# Side-chain replacements in a nanobody against initiation factor IF-1

The site on bacterial translation initiation factor IF-1 poses a problem of mixed chemistry: acidic, basic and aromatic side chains lie close together across strands, loops and a helix. A binder has to cover this surface while accommodating charges of both signs.

Target sequence: MTEHELRTAKVVKNLPNQLFELELGGGKRVKAHLADEMKLKFTRLLPGEEVKVEISPYDPGRGRIISRL

Starting nanobody: QVQLVESVGGLVQPGDSLRLSCAASGPTSSIIATAWFRQVPGKEREFVSHITRGGSTYYADSVEGRFTISRDSAKRTVYLQMNTLAPEDTAAYYCAAILNLLFLRIRESEVDSWGQGTLVTVSS

Modelled complex:
Amino acid sequence: MTEHELRTAKVVKNLPNQLFELELGGGKRVKAHLADEMKLKFTRLLPGEEVKVEISPYDPGRGRIISRL
Amino acid sequence: QVQLVESVGGLVQPGDSLRLSCAASGPTSSIIATAWFRQVPGKEREFVSHITRGGSTYYADSVEGRFTISRDSAKRTVYLQMNTLAPEDTAAYYCAAILNLLFLRIRESEVDSWGQGTLVTVSS
């Protein structure tokens, strides 16, 4: 299974351990780390920026950020 | 701290098979999944396969049907049976322990512990 849930989210703030707090539509908050592709591009994310996030099928409160919008 | 030790790899011919093993020690009950990655020099580590504590398996498209991951919990060992090897399978193979499984295709940064790696060469 290669399909996964992709959502648009807004960066709220940085969290410890290289995580970001994101806000999805409807106000739901998730914690996410940068996908390796983002880390390789030396990506900085600031509060208010919009990102594409893949939501974990195992933990809906977690995701990984795959791109900046 | 979980520790992982891969078996010795090898030099093989196209079409050959090779079985790698990964022995785990330390607090192995915390391992939710064990994965194999591989790395061609100059490239990033690429996900190959994982097996969960419950026995569920997942494979990268490039190896599905040729590679089989399996687990012997009594020996705390995970195996990668690699069949129909081709030159593009040449890489350093790494065992990886995952303490919190979030995605089927595991990214390098989501790995909690790595083995030292073992070289598999498929002659061209």
């Amino acid at each position: 299974m290669t399909e996964h849930e992709l959502r648009t989210a807004k960066v709220v703030k940085n969290l410890p351990n290289q995580l970001f707090e994101l806000e999805l539509g409807g106000g739901k908050r998730v914690k996410a780390h940068l996908a390796d592709e983002m880390k390789l591009k030396f990506t900085r994310l600031l509060p208010g920026e919009e990102v594409k996030v893949e939501i974990s099928p195992y933990d809906p409160g977690r995701g990984r950020i795959i791109s900046r919008l | 701290q979980v520790q992982l030790v891969e078996s010795v790899g090898g030099l093989v011919q196209p079409g050959d098979s090779l079985r790698l093993s990964c022995a785990a020690s330390g607090p192995t009950s915390s391992i939710i999944a064990t994965a194999w990655f591989r790395q061609v020099p100059g490239k990033e580590r690429e996900f190959v396969s994982h097996i969960t504590r419950g026995g569920s398996t997942y494979y990268a498209d490039s190896v599905e049907g040729r590679f089989t991951i399996s687990r012997d919990s009594a020996k705390r060992t995970v195996y990668l049976q690699m069949n129909t090897l081709a030159p593009e399978d040449t890489a350093a193979y790494y065992c990886a322990a995952i303490l919190n499984l979030l995605f089927l295709r595991i990214r390098e940064s989501e790995v909690d512990s790595w083995g030292q790696g073992t070289l598999v060469t498929v002659s061209s």

All structures and outcomes here are computed, and none is confirmed by experiment. Numbering is sequential along each chain, not by an antibody scheme. Each round tests one replacement against the reference, the best design up to that point. The starting nanobody, which engages mainly through CDR3, is the first reference.

## Round 1: L101V

Binding-wise, the L101V variant in CDR3 is predicted to be greatly improved. Leu101 lies against target Tyr58, whereas the shorter valine meets target His33 and Arg62. Binder His50, Thr52 and Leu102 now engage that tyrosine, suggesting that the compact side chain lets the loops settle differently. This variant becomes the reference.

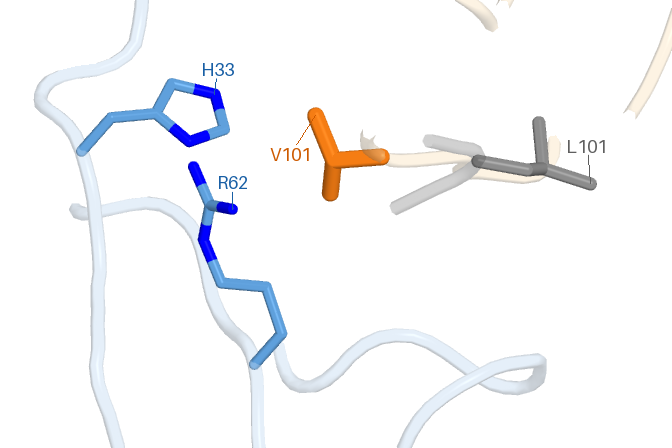
L101V near target His33 and Arg62, with the old binder overlaid on the new pose (old side chain gray, new orange, target residues blue). Throughout, dashed lines are the polar contacts of just the one model drawn; the description keeps to bonds found in a majority of the models.

## Round 2: G54R

In this model, G54R in CDR2 leaves binding about the same. Neither residue touches the target consistently, so the added charge apparently finds no partner. Gly54 stays.

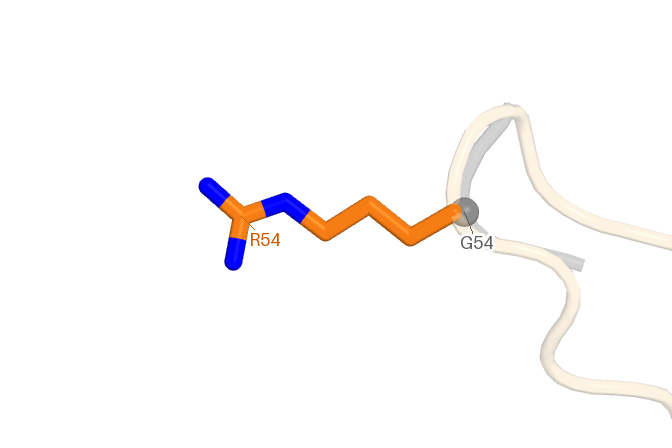
G54R, with no target residue close enough to be drawn.

## Round 3: F103K

If F103K is made in CDR3, binding is likely to be far poorer. Phe103 rests on target His33, Glu54, Ile55, Ser56, Gly63 and Arg64, while the lysine variant cannot be placed reliably. A flexible, charged chain is probably a poor substitute for a flat ring here. Phe103 stays.

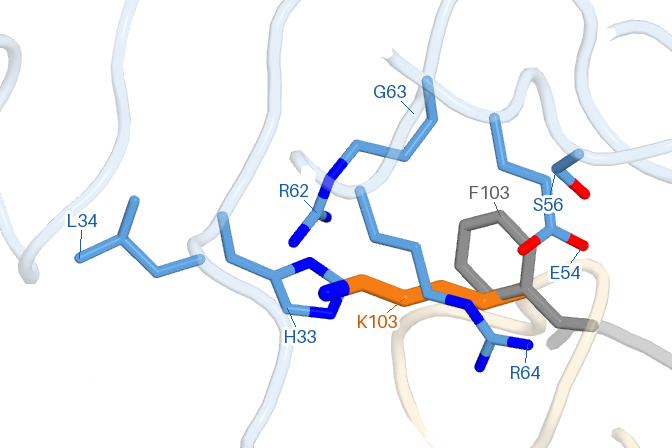
F103K overlaid on the earlier pose, near target His33, Glu54, Ser56, Arg62 and Arg64.

## Round 4: R107S

With R107S applied to CDR3, predicted binding goes up. Arg107 forms a salt bridge with target Glu37 but also presses against the like-charged target Arg64. Serine gives up the bridge and hydrogen-bonds to Arg64, so relief of repulsion plausibly outweighs the loss. The reference now carries L101V/R107S.

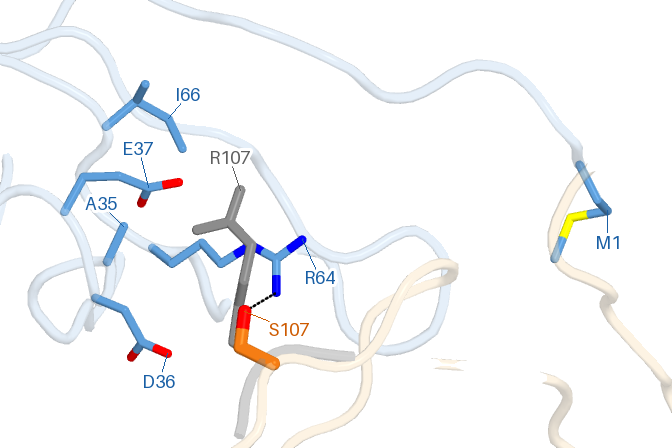
R107S near target Asp36, Glu37 and Arg64.

## Round 5: F103G

Variant F103G shows a large predicted loss of affinity. Glycine removes the ring covering the target strands around Glu54 and Gly63, and no dependable pose remains. Lost packing and a looser loop may both contribute. The reference is unchanged.

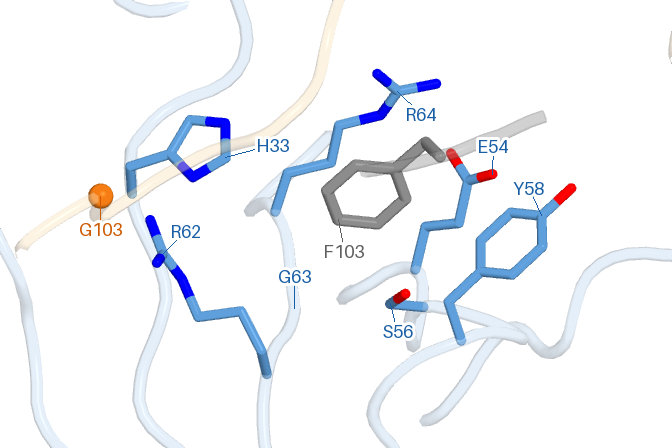
F103G overlaid on the earlier pose, near target His33, Glu54, Gly63 and Arg64.

## Round 6: S109A

The S109A variant in CDR3 is severely impaired in predicted binding. Ser109 hydrogen-bonds to target Asp36, which alanine can do only through its backbone. The bond from binder Ser107 to target Arg64 also disappears, as does some packing, suggesting that the hydroxyl helps position the loop. Ser109 stays.

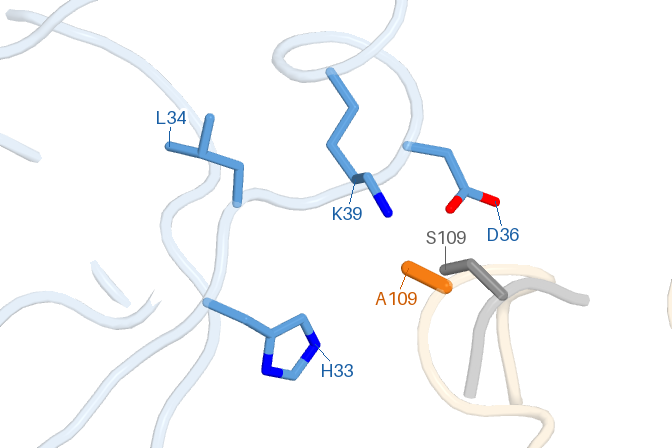
S109A near target His33, Asp36 and Lys39.

## Round 7: H50D

In this model, H50D in CDR2 appears to leave the binder much worse at binding. His50 both packs against and hydrogen-bonds to target Tyr58, and with aspartate the pose is uncertain. A short carboxylate probably cannot supply the ring's packing surface. His50 is retained.

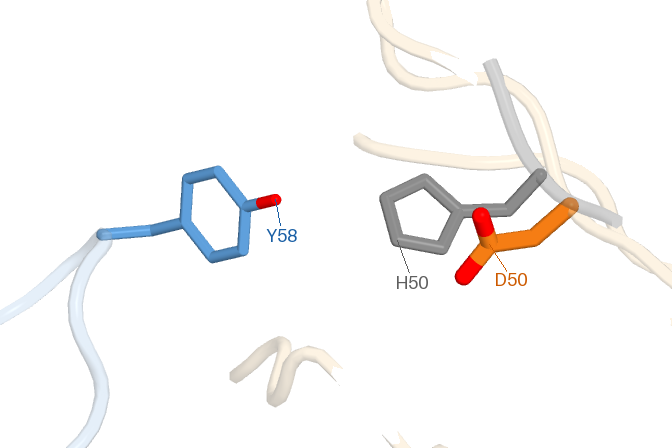
H50D beside target Tyr58.

## Round 8: L104Y

If L104Y is made in CDR3, binding is likely to be comparable. Both side chains touch target Pro57 and Tyr58, and tyrosine exchanges target Thr2 for Glu3. The position seems to have room for a ring without benefiting from it. Leu104 stays.

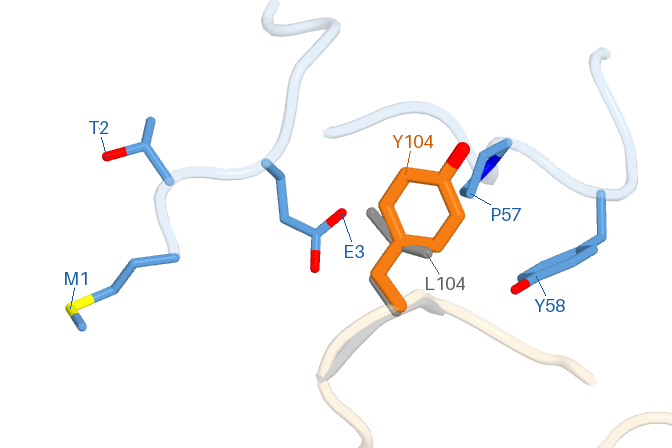
L104Y near target Thr2, Glu3, Pro57 and Tyr58.

## Round 9: V101Q

Applying V101Q sends predicted binding sharply down. Glutamine keeps the contact with target Arg62 but loses that with His33. Since leucine also fares much worse than valine, the position appears to favor a short, branched side chain. Val101 is retained.

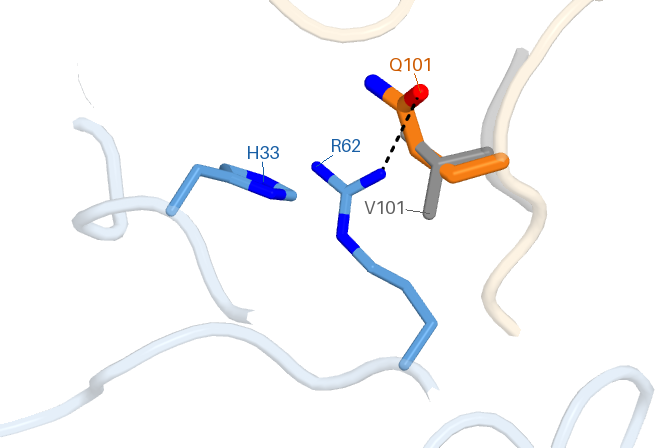
V101Q near target His33 and Arg62.

## Round 10: L102F

Variant L102F in CDR3 brings a large loss in predicted affinity. Leu102 packs against target Tyr58 while its backbone bonds to target Ser56. The phenylalanine variant has no trustworthy pose, perhaps because the rigid ring fits this space poorly. Leu102 stays.

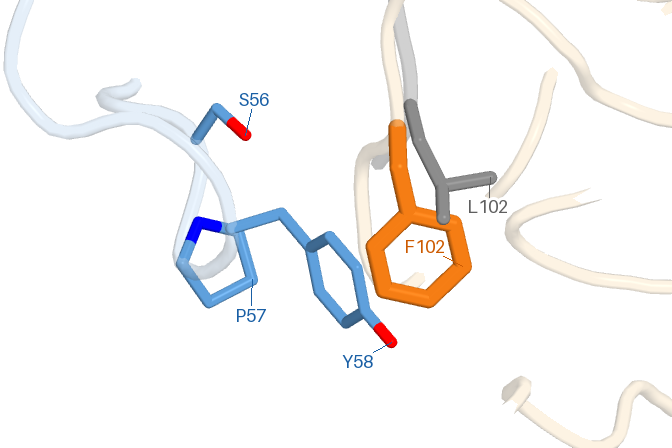
L102F near target Ser56, Pro57 and Tyr58.

## Round 11: S107E

Binding-wise, the S107E variant is predicted to be improved. Serine offers a hydrogen bond to target Arg64, whereas glutamate packs along target Ala35, Asp36 and Arg64 and bonds to the Asp36 backbone. Binder Ser109 also gains a bond to target Lys39. These contacts, and perhaps a charge better suited to Arg64, seem to outweigh the nearby negative charge of Asp36. The reference now carries L101V/R107E relative to the start.

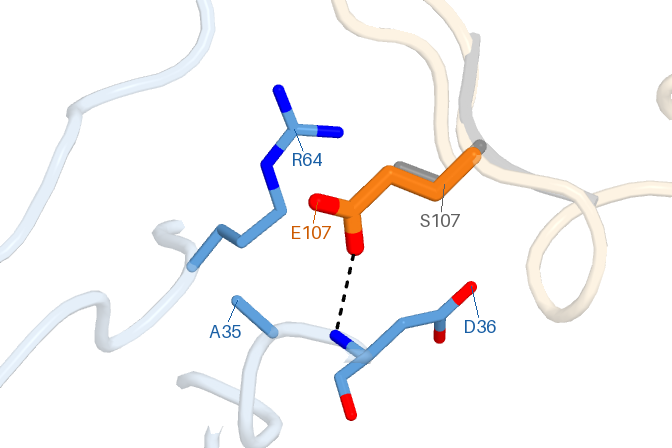
S107E near target Ala35, Asp36 and Arg64.

## Round 12: L102F

Tested on the updated reference, L102F again leaves the binder far worse at binding in this model. Phenylalanine keeps leucine's contacts with target Ser56 and Tyr58, but binder His50 and Leu104 no longer pack on that tyrosine, and binder Val101 leaves target His33. The ring may displace its neighbors, and a new salt bridge from binder Glu107 to target Arg64 does not compensate. Leu102 stays.

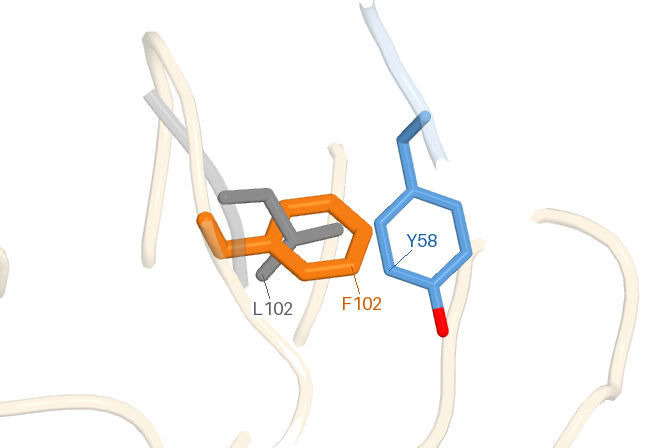
L102F beside target Tyr58.

## Round 13: L104F

With L104F, binding is likely to be much as before. Phenylalanine keeps the contacts with target His4, Pro57 and Tyr58 and trades Thr2 for Glu3. As with tyrosine, extra bulk seems to be merely tolerated. The reference is unchanged.

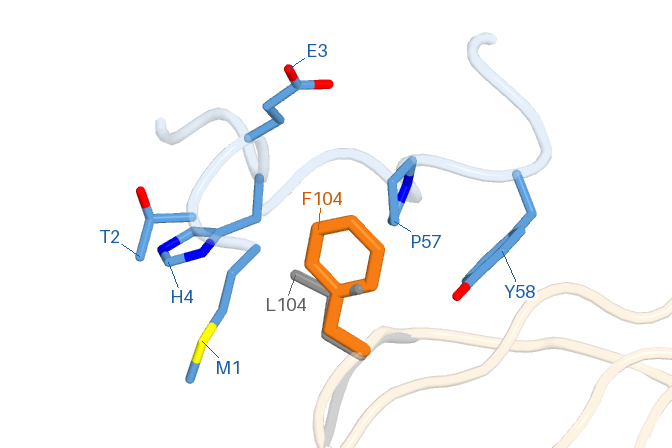
L104F near target Thr2, Glu3, His4, Pro57 and Tyr58.

## Round 14: E108A

If E108A is applied to CDR3, predicted binding stays flat. Both residues only graze target Asp36, so the carboxylate appears dispensable. Binder His50 loses its packing on target Tyr58 without evident cost. Glu108 stays.

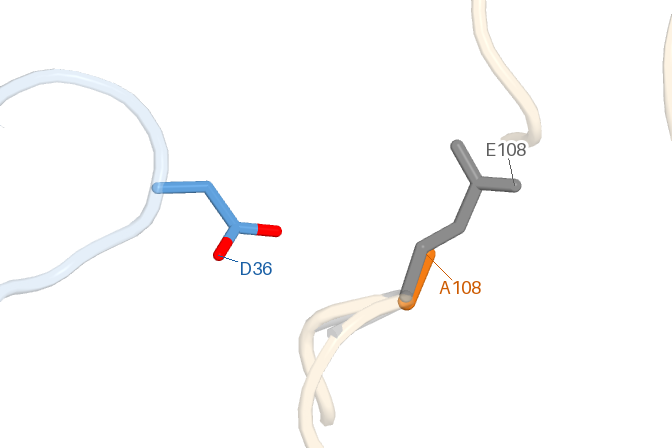
E108A beside target Asp36.

## Round 15: R105T

Variant R105T in CDR3 is at parity in predicted affinity. Both residues bond to target Arg64 through their own backbone, which probably explains why the side chain matters little. Arg105 stays.

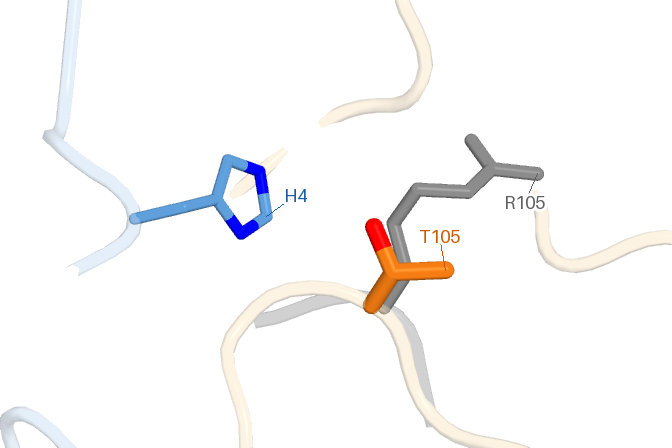
R105T near target His4.

## Round 16: F103L

Predicted binding of the F103L variant is heavily impaired. Leucine preserves the nonpolar character of Phe103, yet no reliable pose emerges. Together with lysine and glycine, this suggests that the patch between target His33, Glu54 and Arg64 requires the breadth of a ring. Phe103 is retained.

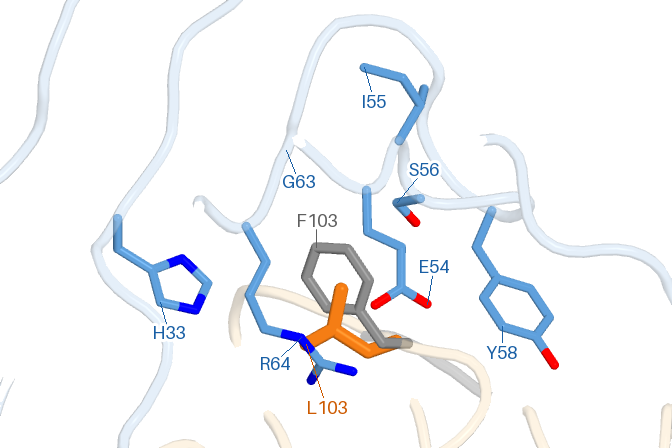
F103L overlaid on the earlier pose, near target His33, Glu54, Ile55, Gly63 and Arg64.

## Round 17: T52N

In this model, T52N in CDR2 leaves binding essentially no better or worse. Thr52 packs against target Tyr58, which asparagine only brushes, and binder Val101 loses contact with target His33. The contacts do not explain why these losses cost so little. Thr52 stays.

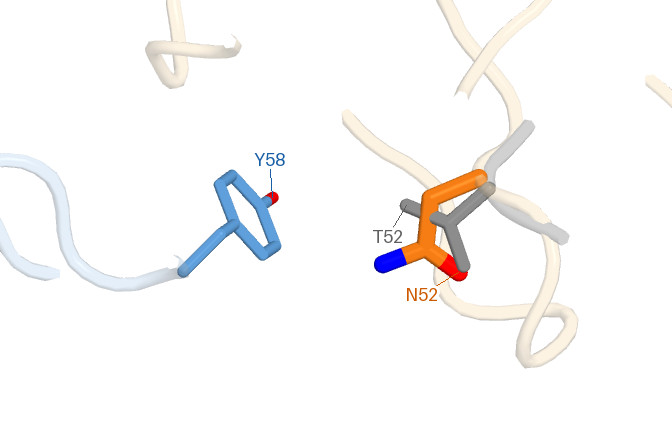
T52N beside target Tyr58.

## Round 18: E110H

If E110H is made in CDR3, binding is likely to be far poorer. Glu110 hydrogen-bonds to target His33, forms a salt bridge with target Arg64 and packs against both. Histidine lacks the negative charge, which may be why its variant has no well-defined pose. Glu110 stays.

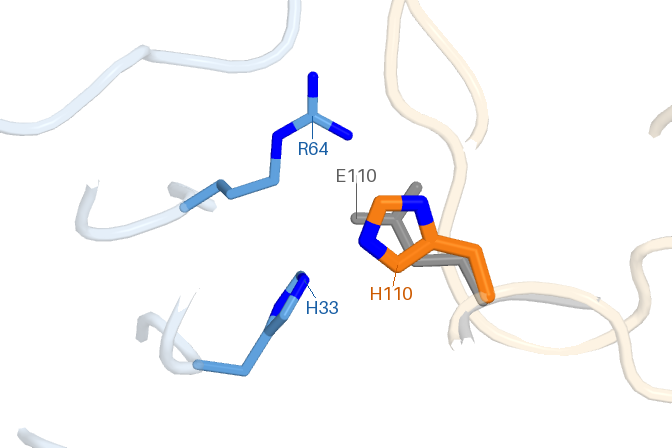
E110H overlaid on the earlier pose, near target His33 and Arg64.

## The final design

The best design is the round 11 variant, L101V/R107E relative to the start. It is predicted to bind far better than the starting nanobody, with a confidently modelled interface.

Final sequence: QVQLVESVGGLVQPGDSLRLSCAASGPTSSIIATAWFRQVPGKEREFVSHITRGGSTYYADSVEGRFTISRDSAKRTVYLQMNTLAPEDTAAYYCAAILNVLFLRIEESEVDSWGQGTLVTVSS

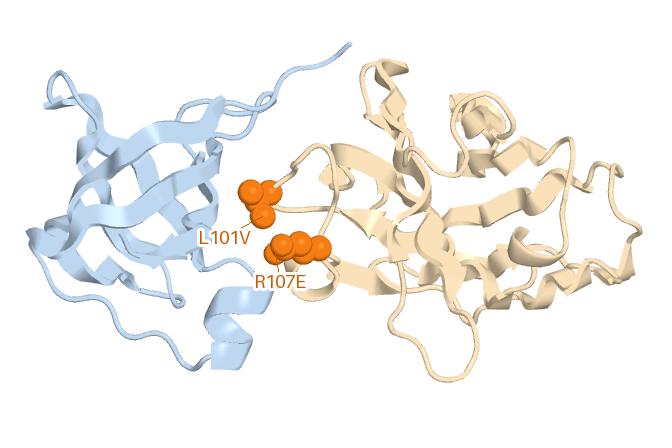
The final complex, with the target pale blue, the binder pale orange and the side chains that differ from the start as orange spheres.

## What the predictions favor

The predictions favor a CDR3 with phenylalanine at binder position 103, covering the target strands, and a compact valine at 101. Target Tyr58 is best served by binder Leu102 and His50. On the charged side, the favored binder residues are Glu110 facing target His33 and Arg64, Glu107 along target Ala35, Asp36 and Arg64, and Ser109, whose hydroxyl reaches the target helix at Asp36 and Lys39.

Binder positions 52, 54, 104, 105 and 108 tolerate the replacements tried, without predicted gain. The models disfavor longer side chains at 101, phenylalanine at 102, a positive charge at 107, and removal of the rings at 50 and 103, the hydroxyl at 109 or the carboxylate at 110.